Nanobody edits against a bacterial DUF1653 protein

The target is a bacterial DUF1653 domain-containing protein. Its site is a largely nonpolar surface formed by a strand, a short helix and nearby loops.

Target sequence: MQLGIYRHYKGREYLVIGIAKYEENLEDMVIYQALYDDYTLWARKREVFEEQVDIPEAGYSGPRFQFVRPFTPEDLVAHPQALWTAR

Starting nanobody: DVQLVESGGGSVQAGGSLRLSCAASGKTPRILLYGWFRQAPGKEREGVAAGNSVDGSTYYADSVKGRFTVSLDNAENTVYLQMNSLKPEDTALYYCAAEFLFEIDDDGPLLALYWGQGTQVTVSS

The predicted pose of the binder on its target:
Amino acid sequence: MQLGIYRHYKGREYLVIGIAKYEENLEDMVIYQALYDDYTLWARKREVFEEQVDIPEAGYSGPRFQFVRPFTPEDLVAHPQALWTAR
Amino acid sequence: DVQLVESGGGSVQAGGSLRLSCAASGKTPRILLYGWFRQAPGKEREGVAAGNSVDGSTYYADSVKGRFTVSLDNAENTVYLQMNSLKPEDTALYYCAAEFLFEIDDDGPLLALYWGQGTQVTVSS
């Protein structure tokens, strides 16, 4: 899985920062951060993150998340609240 | 763990120059992205300048283009901000940020962004 900016099918962008093991069952969890509102840090099972979806009411059929690009200096300047560390 | 330490802040007359430094301490991998942010009293924190150590690209906020230069010394793991032609509106608390790529055993790479505590820059008219 490539790290960087992904676009959800609803149009919002997220920064994928890594993959971690869920300790209880060793499943891969994608760790990603919303680049809007409160910049919430999320975790989701990798197979769900990478799945194809069919959303008839939105007229959409395709990946749930689409890779867009690596995180850039412009992205960093534009997102002063991007916090994916303890600090 | 990783700690970023800023220095070089202070008071200067309008038109003057300052050079901010931000040193990464501890056992750190190579810095990937690096940048500077600032927050003036009563304002939101804003991005100032950033760079990419891999491809050498940089980006500047319009308010500082041509006056500020961000750079990285890879050998010293130190980020710099050269500030020239300073104006009173540049007065703020300046924070550095650095992005590291950590290798985590069998889990693969993890990006982590660290912040410094800030250094004050005051520009008088």
């Amino acid at each position: 899985m490539q790290l960087g900016i992904y676009r959800h099918y609803k149009g919002r962008e997220y920064l994928v920062i890594g993959i971690a093991k869920y300790e209880e069952n060793l499943e891969d969890m994608v760790i990603y951060q919303a680049l809007y509102d409160d910049y919430t840090l999320w975790a989701r099972k990798r197979e769900v993150f990478e799945e194809q979806v069919d959303i008839p009411e939105a007229g959409y059929s395709g990946p749930r998340f689409q890779f867009v690009r690596p995180f850039t200096p412009e992205d960093l300047v534009a997102h002063p609240q991007a916090l994916w560390t303890a600090r | 763990d990783v700690q970023l330490v800023e220095s070089g802040g202070g008071s200067v007359q309008a038109g003057g120059s300052l050079r901010l430094s931000c040193a990464a301490s501890g056992k750190t991998p190579r810095i990937l992205l690096y940048g500077w942010f600032r927050q003036a009293p009563g304002k939101e924190r804003e991005g100032v300048a950033a760079g990419n150590s891999v491809d050498g690209s940089t980006y500047y906020a319009d308010s500082v283009k041509g006056r500020f230069t961000v750079s990285l010394d890879n050998a010293e793991n130190t980020v710099y901000l050269q500030m020239n032609s300073l104006k009173p509106e540049d007065t703020a608390l300046y924070y550095c940020a650095a992005e590291f790529l950590f290798e985590i055993d069998d889990d693969g790479p993890l990006l982590a962004l660290y912040w410094g505590q800030g250094t004050q820059v005051t520009v008088s008219s």

All structures and outcomes here come from computation, and none has been measured. Numbering is sequential along each chain and follows no antibody scheme.

In the starting model, binder Leu33 in CDR1 and Ala50, Asn52 and Tyr59 in CDR2 gather around Pro73 of the target helix. In CDR3, Pro109, Leu110 and Leu111 cover the patch at target Leu3 and Ile17. Framework Phe37 meets target Leu76 and Pro80, and framework Trp115 meets target Leu83.

Step 1, Ala50→Ser + Leu111→Gln, is predicted to be strongly damaging relative to the start. Ala50 had rested against target Pro73 and Leu76, while Leu111 lay on target Leu3 and Ile17 and shared a backbone hydrogen bond with the latter. The variant cannot be placed reliably. Both edits bring polar groups to nonpolar surfaces, so either could be responsible.

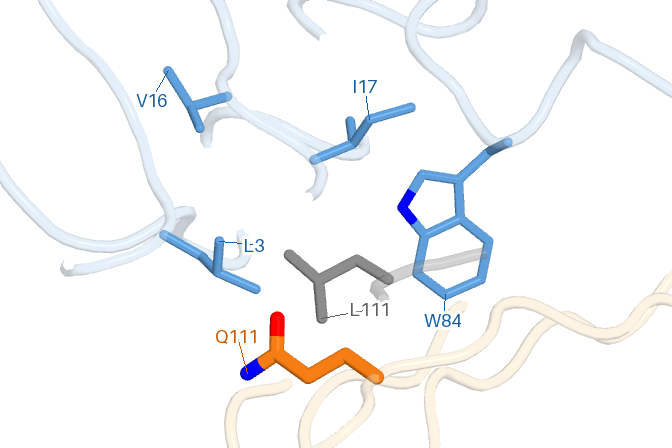
Leu111→Gln is shown with the old side chain gray, the new one orange, and target Leu3, Val16, Ile17 and Trp84 blue. Throughout, dashed lines are the polar contacts of just the one model drawn; some don't hold up in repeat predictions, and the text doesn't count them.

Step 2, Ser57→Asp + Gly108→Arg, is favored by the calculation. Position 57 in CDR2 grazes target Pro73 before and after. Gly108 in CDR3 had no lasting contact, whereas arginine just reaches target Ile19 and Lys21. That reach along the strand may help, though the edits are not tested separately. Both are carried forward.

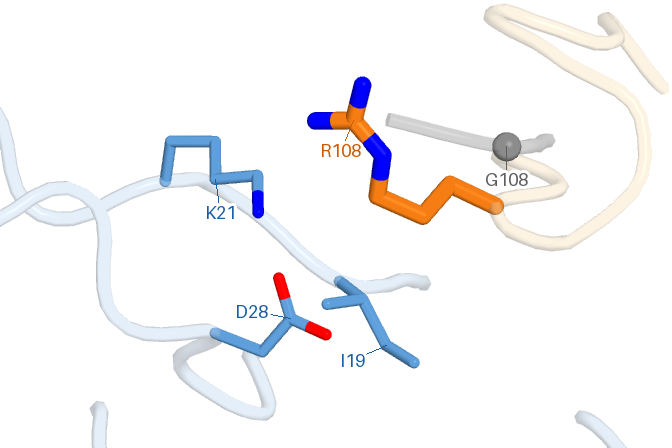
Gly108→Arg is shown with target Ile19, Lys21 and Asp28.

Step 3, Arg108→Asn + Pro109→Leu, is predicted to be damaging compared with the best design so far. Arg108 had brushed target Ile19 and Lys21, and Pro109 had rested on target Leu3. No dependable arrangement emerges for the variant. A shorter reach or the loss of proline's rigidity could unsettle CDR3, and the edits are dropped.

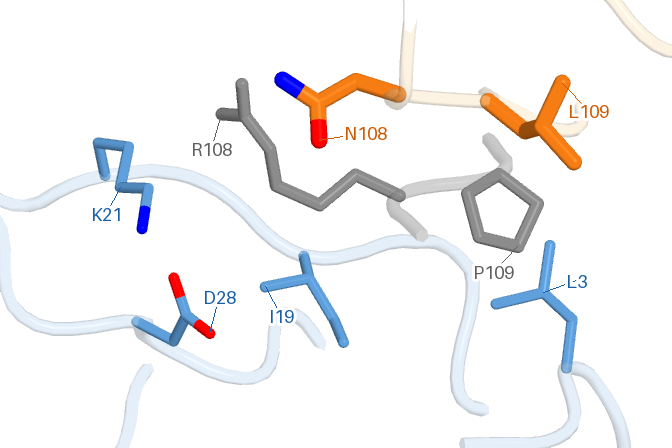
Arg108→Asn + Pro109→Leu is drawn beside target Leu3, Ile19, Lys21 and Asp28.

In step 4, Leu33→His + Asp57→Tyr is heavily disfavored. Leu33 had fitted against target Phe71, Thr72 and Pro73, while Asp57 only skimmed that proline. The new binding geometry is uncertain. Polar histidine may suit this patch poorly, but the bulky tyrosine could also contribute.

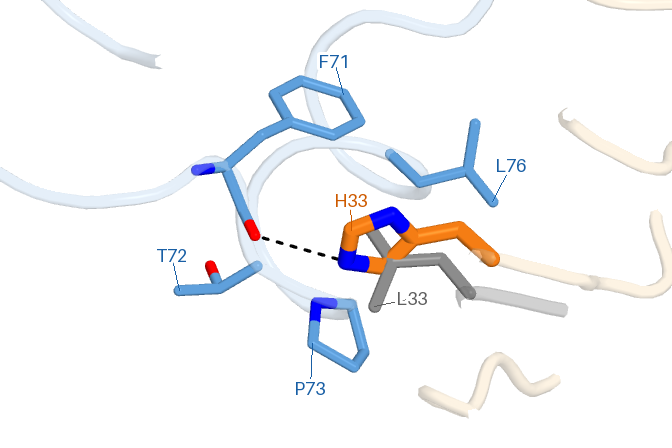
Leu33→His appears with target Phe71, Thr72, Pro73 and Leu76.

Step 5, Leu33→Val + Thr58→Ile + Tyr114→Phe, is predicted to be tolerated, with no clear change. Valine keeps leucine's partners and adds target Leu76. The light contact of CDR2 position 58 moves from target Pro73 to Glu74, and CDR3 position 114 trades a graze of target Thr85 for packing on Ala86.

Elsewhere, binder Glu99 settles against target Phe71 and binder Asp57 against target Pro73, though the aspartate also nears the like charge of target Glu74. Binder Ala50 loses target Leu76, and binder Tyr59 loses target Pro73. Gains and losses may cancel, and the step 2 design stays.

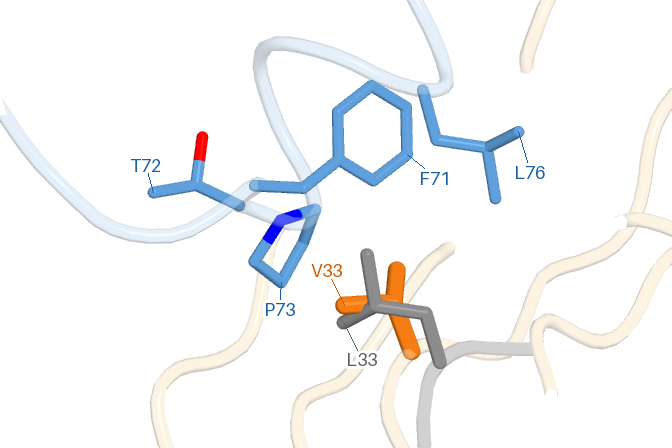
Leu33→Val is shown against target Phe71, Thr72, Pro73 and Leu76.

Step 6 makes Ala50→Leu + Leu110→Ile + Leu113→His, which the calculation strongly disfavors. Ala50 had sat against target Pro73 and Leu76, and Leu110 lightly touched the target strand. Leu113 in CDR3 had nestled among target Leu76, Leu83 and Trp84. Without a trustworthy model of the variant, crowding at 50 and added polarity at 113 remain plausible guesses.

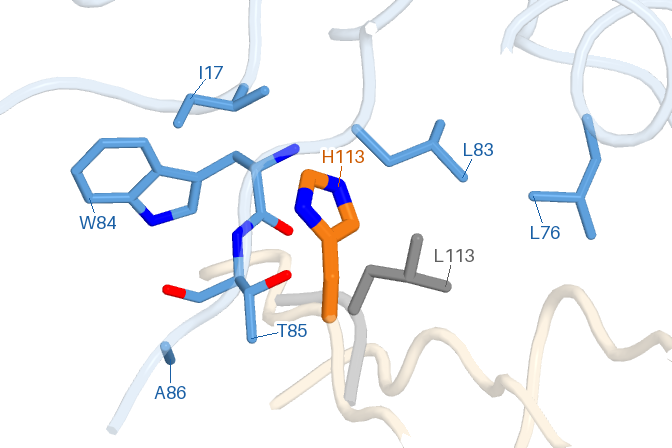
Leu113→His, overlaid on the earlier design's pose, is shown with target Ile17, Leu76, Leu83 and Trp84.

Step 7, Tyr59→Leu + Leu113→Tyr + Tyr114→Arg, is predicted to be severely damaging. Tyr59 had spanned target Pro73, Glu74 and Val77, Leu113 had occupied its nonpolar niche, and Tyr114 had only grazed target Thr85. The variant finds no convincing placement. Leucine may cover the helix less well, and tyrosine may be too large at 113.

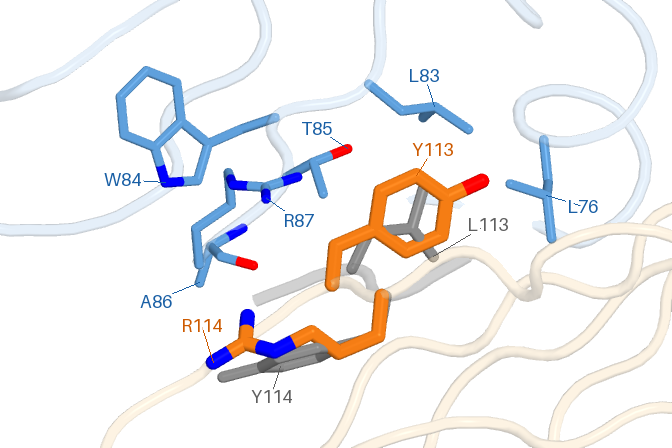
Leu113→Tyr + Tyr114→Arg, laid onto the earlier design's pose, appears with target Leu76 and Leu83 through Arg87.

In step 8, Tyr59→Gln + Leu110→Phe is strongly disfavored. The edits remove the ring lying across target Pro73, Glu74 and Val77, and add one where leucine skimmed target Leu3, Ile17 and Gly18. The new contacts cannot be read with confidence, so lost helix coverage and excess bulk by the strand are both possible causes.

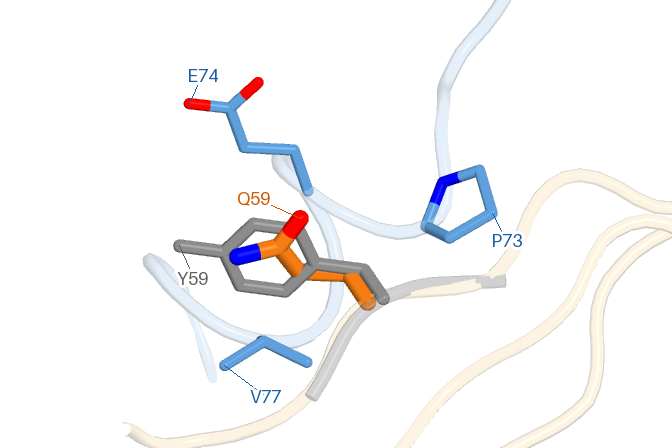
Tyr59→Gln is drawn with target Pro73, Glu74 and Val77.

Step 9, Glu99→Leu + Pro109→Glu + Leu110→Val, is predicted to be advantageous. Position 99 still only grazes target Phe71, and Val110 keeps leucine's light contacts. Glu109 exchanges proline's packing on target Leu3 for glancing contact with target Leu3, Ile17, Gly18 and Ile19. These contacts do not explain the gain, although removing a charge beside the phenylalanine ring may help. All three edits join the best design so far.

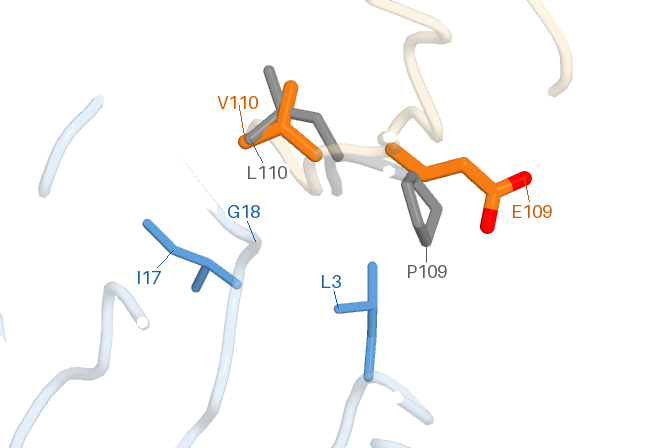
Pro109→Glu + Leu110→Val is shown beside target Leu3, Ile17 and Gly18.

Step 10, Tyr34→Phe + Leu99→Val + Leu111→Ile, is disfavored by the calculation. Position 34 in CDR1 still skims target Leu76, and position 99 shifts its light touch from target Phe71 to Leu76. Ile111 keeps the packing and backbone bond with target Ile17 but trades target Leu3 for Leu83. Despite gains elsewhere, binder Leu33 and Ala50 lose target Leu76, and framework Arg45 loses target Pro80. Branching near the backbone at 99 or 111 may alter the fit.

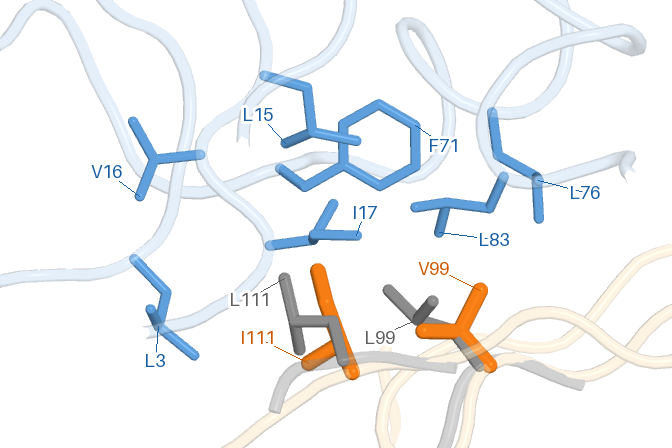
Leu99→Val + Leu111→Ile appears with target Leu3, Ile17, Phe71, Leu76 and Leu83.

Step 11, Pro29→Gly + Asp57→Ser + Ala112→Glu, is predicted to be strongly damaging. Position 29 in CDR1 stays off the target, position 57 still grazes target Pro73, and Glu112 in CDR3 presses on target Trp84, which alanine hardly reached. Other packing appears, but binder Leu113 loses a backbone hydrogen bond to target Thr85, and binder Arg45 and Ala50 lose target Pro80 and Leu76, respectively. A charge against tryptophan or a looser CDR1 could be the cost.

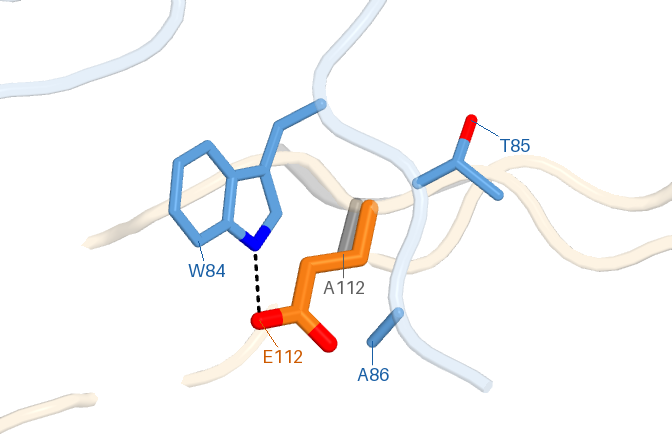
Ala112→Glu is shown with target Trp84, Thr85 and Ala86.

In step 12, Leu33→Ile + Asp57→Leu + Ala112→Gly is heavily disfavored. Ile33 retains leucine's partners, Leu57 sits more firmly on target Pro73, and Gly112 brushes target Thr85 instead of Trp84. Binder Phe37, Leu99 and Trp115 gain packing, while binder Arg45, Ala50 and Tyr59 lose some. The contacts leave the size of the drop unexplained, though glycine might loosen CDR3.

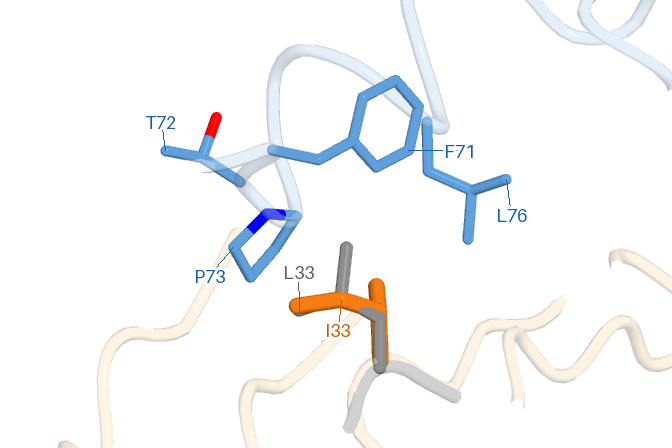
Leu33→Ile is drawn against target Phe71, Thr72, Pro73 and Leu76.

Step 13, Leu33→Ile + Asp57→Ser + Arg108→Phe, is predicted to be damaging. Positions 33 and 57 keep their contacts. In the best design so far, Arg108 lies against target Ile19 and hydrogen bonds to its backbone. Phenylalanine spreads over target Ile19, Lys21 and Asp28, but its side chain cannot form that bond. This may matter, as may the packing again lost by binder Arg45, Ala50 and Tyr59, despite gains at binder Phe37 and Leu99.

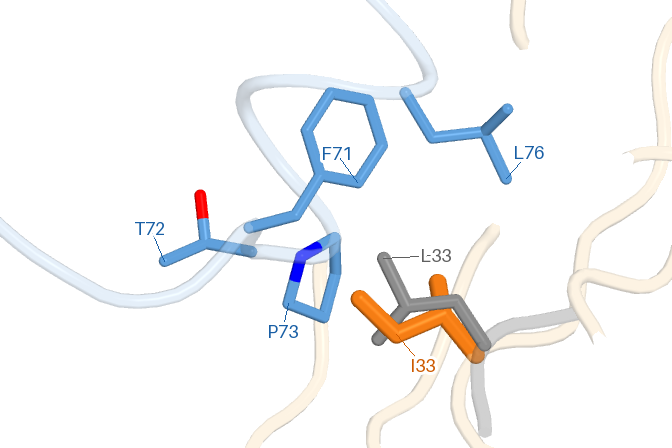
Leu33→Ile appears beside target Phe71, Thr72, Pro73 and Leu76.

Step 14 brings Gly51→Asp + Tyr59→Trp, a CDR2 pair that the calculation disfavors. Position 51 skims target Pro73 either way. Trp59 holds target Glu74 and Val77 but gives up Pro73, as does binder Asn52, and binder Ala50 loses target Leu76. Although the framework gains contacts, the larger side chains may push CDR2 out of its fit on the helix.

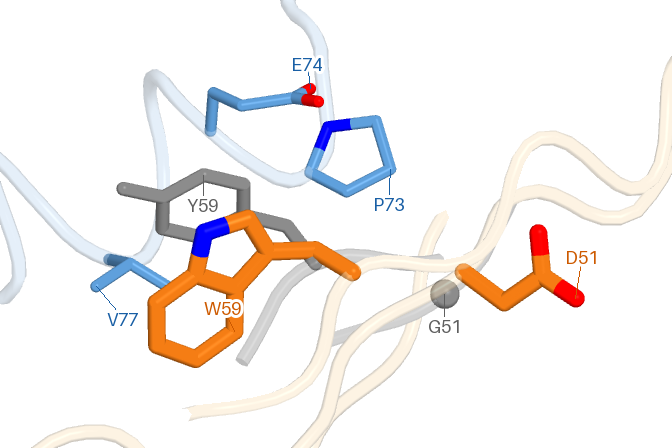
Gly51→Asp + Tyr59→Trp is shown with target Pro73, Glu74 and Val77.

Step 15, Asn52→Ile + Val110→Arg, is predicted to be severely damaging. Asn52 had leaned on target Pro73, and Val110 had lightly met target Leu3, Ile17 and Gly18. The variant's position on the target is unresolved. Isoleucine may distort CDR2, or a long, charged arginine may sit badly by the nonpolar strand. The step 9 design stays.

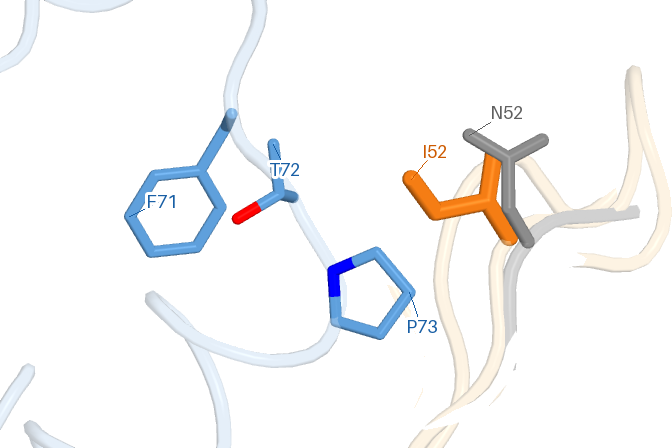
Asn52→Ile, superimposed on the earlier design's pose, is drawn with target Phe71, Thr72 and Pro73.

In step 16, Thr28→Gly + Tyr34→Met + Asp106→Gly is favored by the calculation. Positions 28 in CDR1 and 106 in CDR3 make no lasting target contact before or after, and Met34 gives up tyrosine's graze of target Leu76. Binder Leu99 now packs against target Phe71, while binder Arg45 loses packing on target Pro80 and binder Leu113 its backbone bond to target Thr85. The benefit may be indirect, perhaps through loop shape. All three edits are kept.

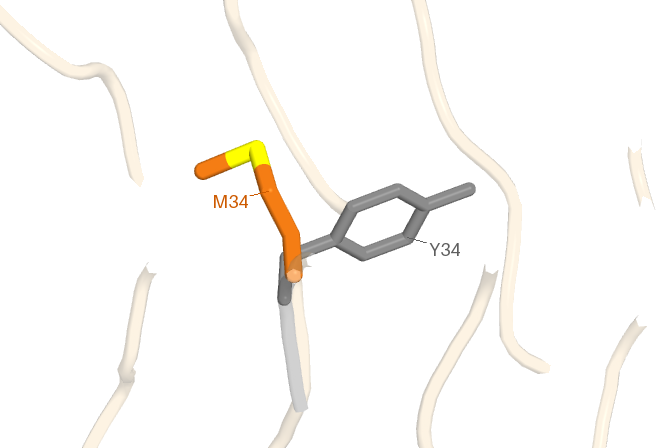
Tyr34→Met is shown with no target residue close enough to draw.

The overall best is the step 16 design, carrying Thr28→Gly + Tyr34→Met + Ser57→Asp + Glu99→Leu + Asp106→Gly + Gly108→Arg + Pro109→Glu + Leu110→Val. The calculation strongly favors it over the start, with moderate confidence in its interface.

Final sequence: DVQLVESGGGSVQAGGSLRLSCAASGKGPRILLMGWFRQAPGKEREGVAAGNSVDGDTYYADSVKGRFTVSLDNAENTVYLQMNSLKPEDTALYYCAALFLFEIDGDREVLALYWGQGTQVTVSS

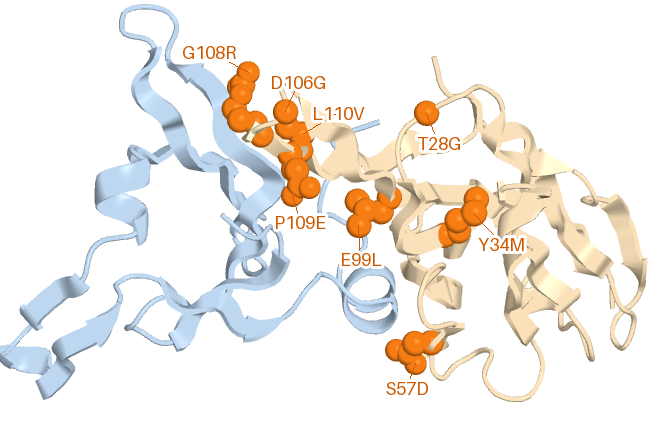
The whole final complex shows the target in pale blue, the binder in pale orange, and side chains that differ from the start as orange spheres.

The predictions favor a binder that covers both the target helix and the strand. Around target Pro73, they favor an aliphatic residue at binder position 33 (leucine, with valine tolerated in one combination), small Ala50, Asn52 and the ring of Tyr59. Along the strand, they favor binder Leu111, which packs and pairs backbones with target Ile17, and binder Arg108, which hydrogen bonds to the backbone of target Ile19. Nonpolar binder Leu99 meets target Phe71, and binder Leu113 meets target Leu83 and Trp84, with framework Phe37, Arg45 and Trp115 also surrounding that tryptophan.

The predictions disfavor combinations that put polar or bulkier side chains at binder positions 33, 50, 111 or 113, replace Tyr59, Arg108 or Ala112, or enlarge position 110. Since every step combines edits, these are inferences about individual positions. The favored steps change mostly peripheral residues while keeping the central ones, and added contact alone is a poor guide to predicted binding.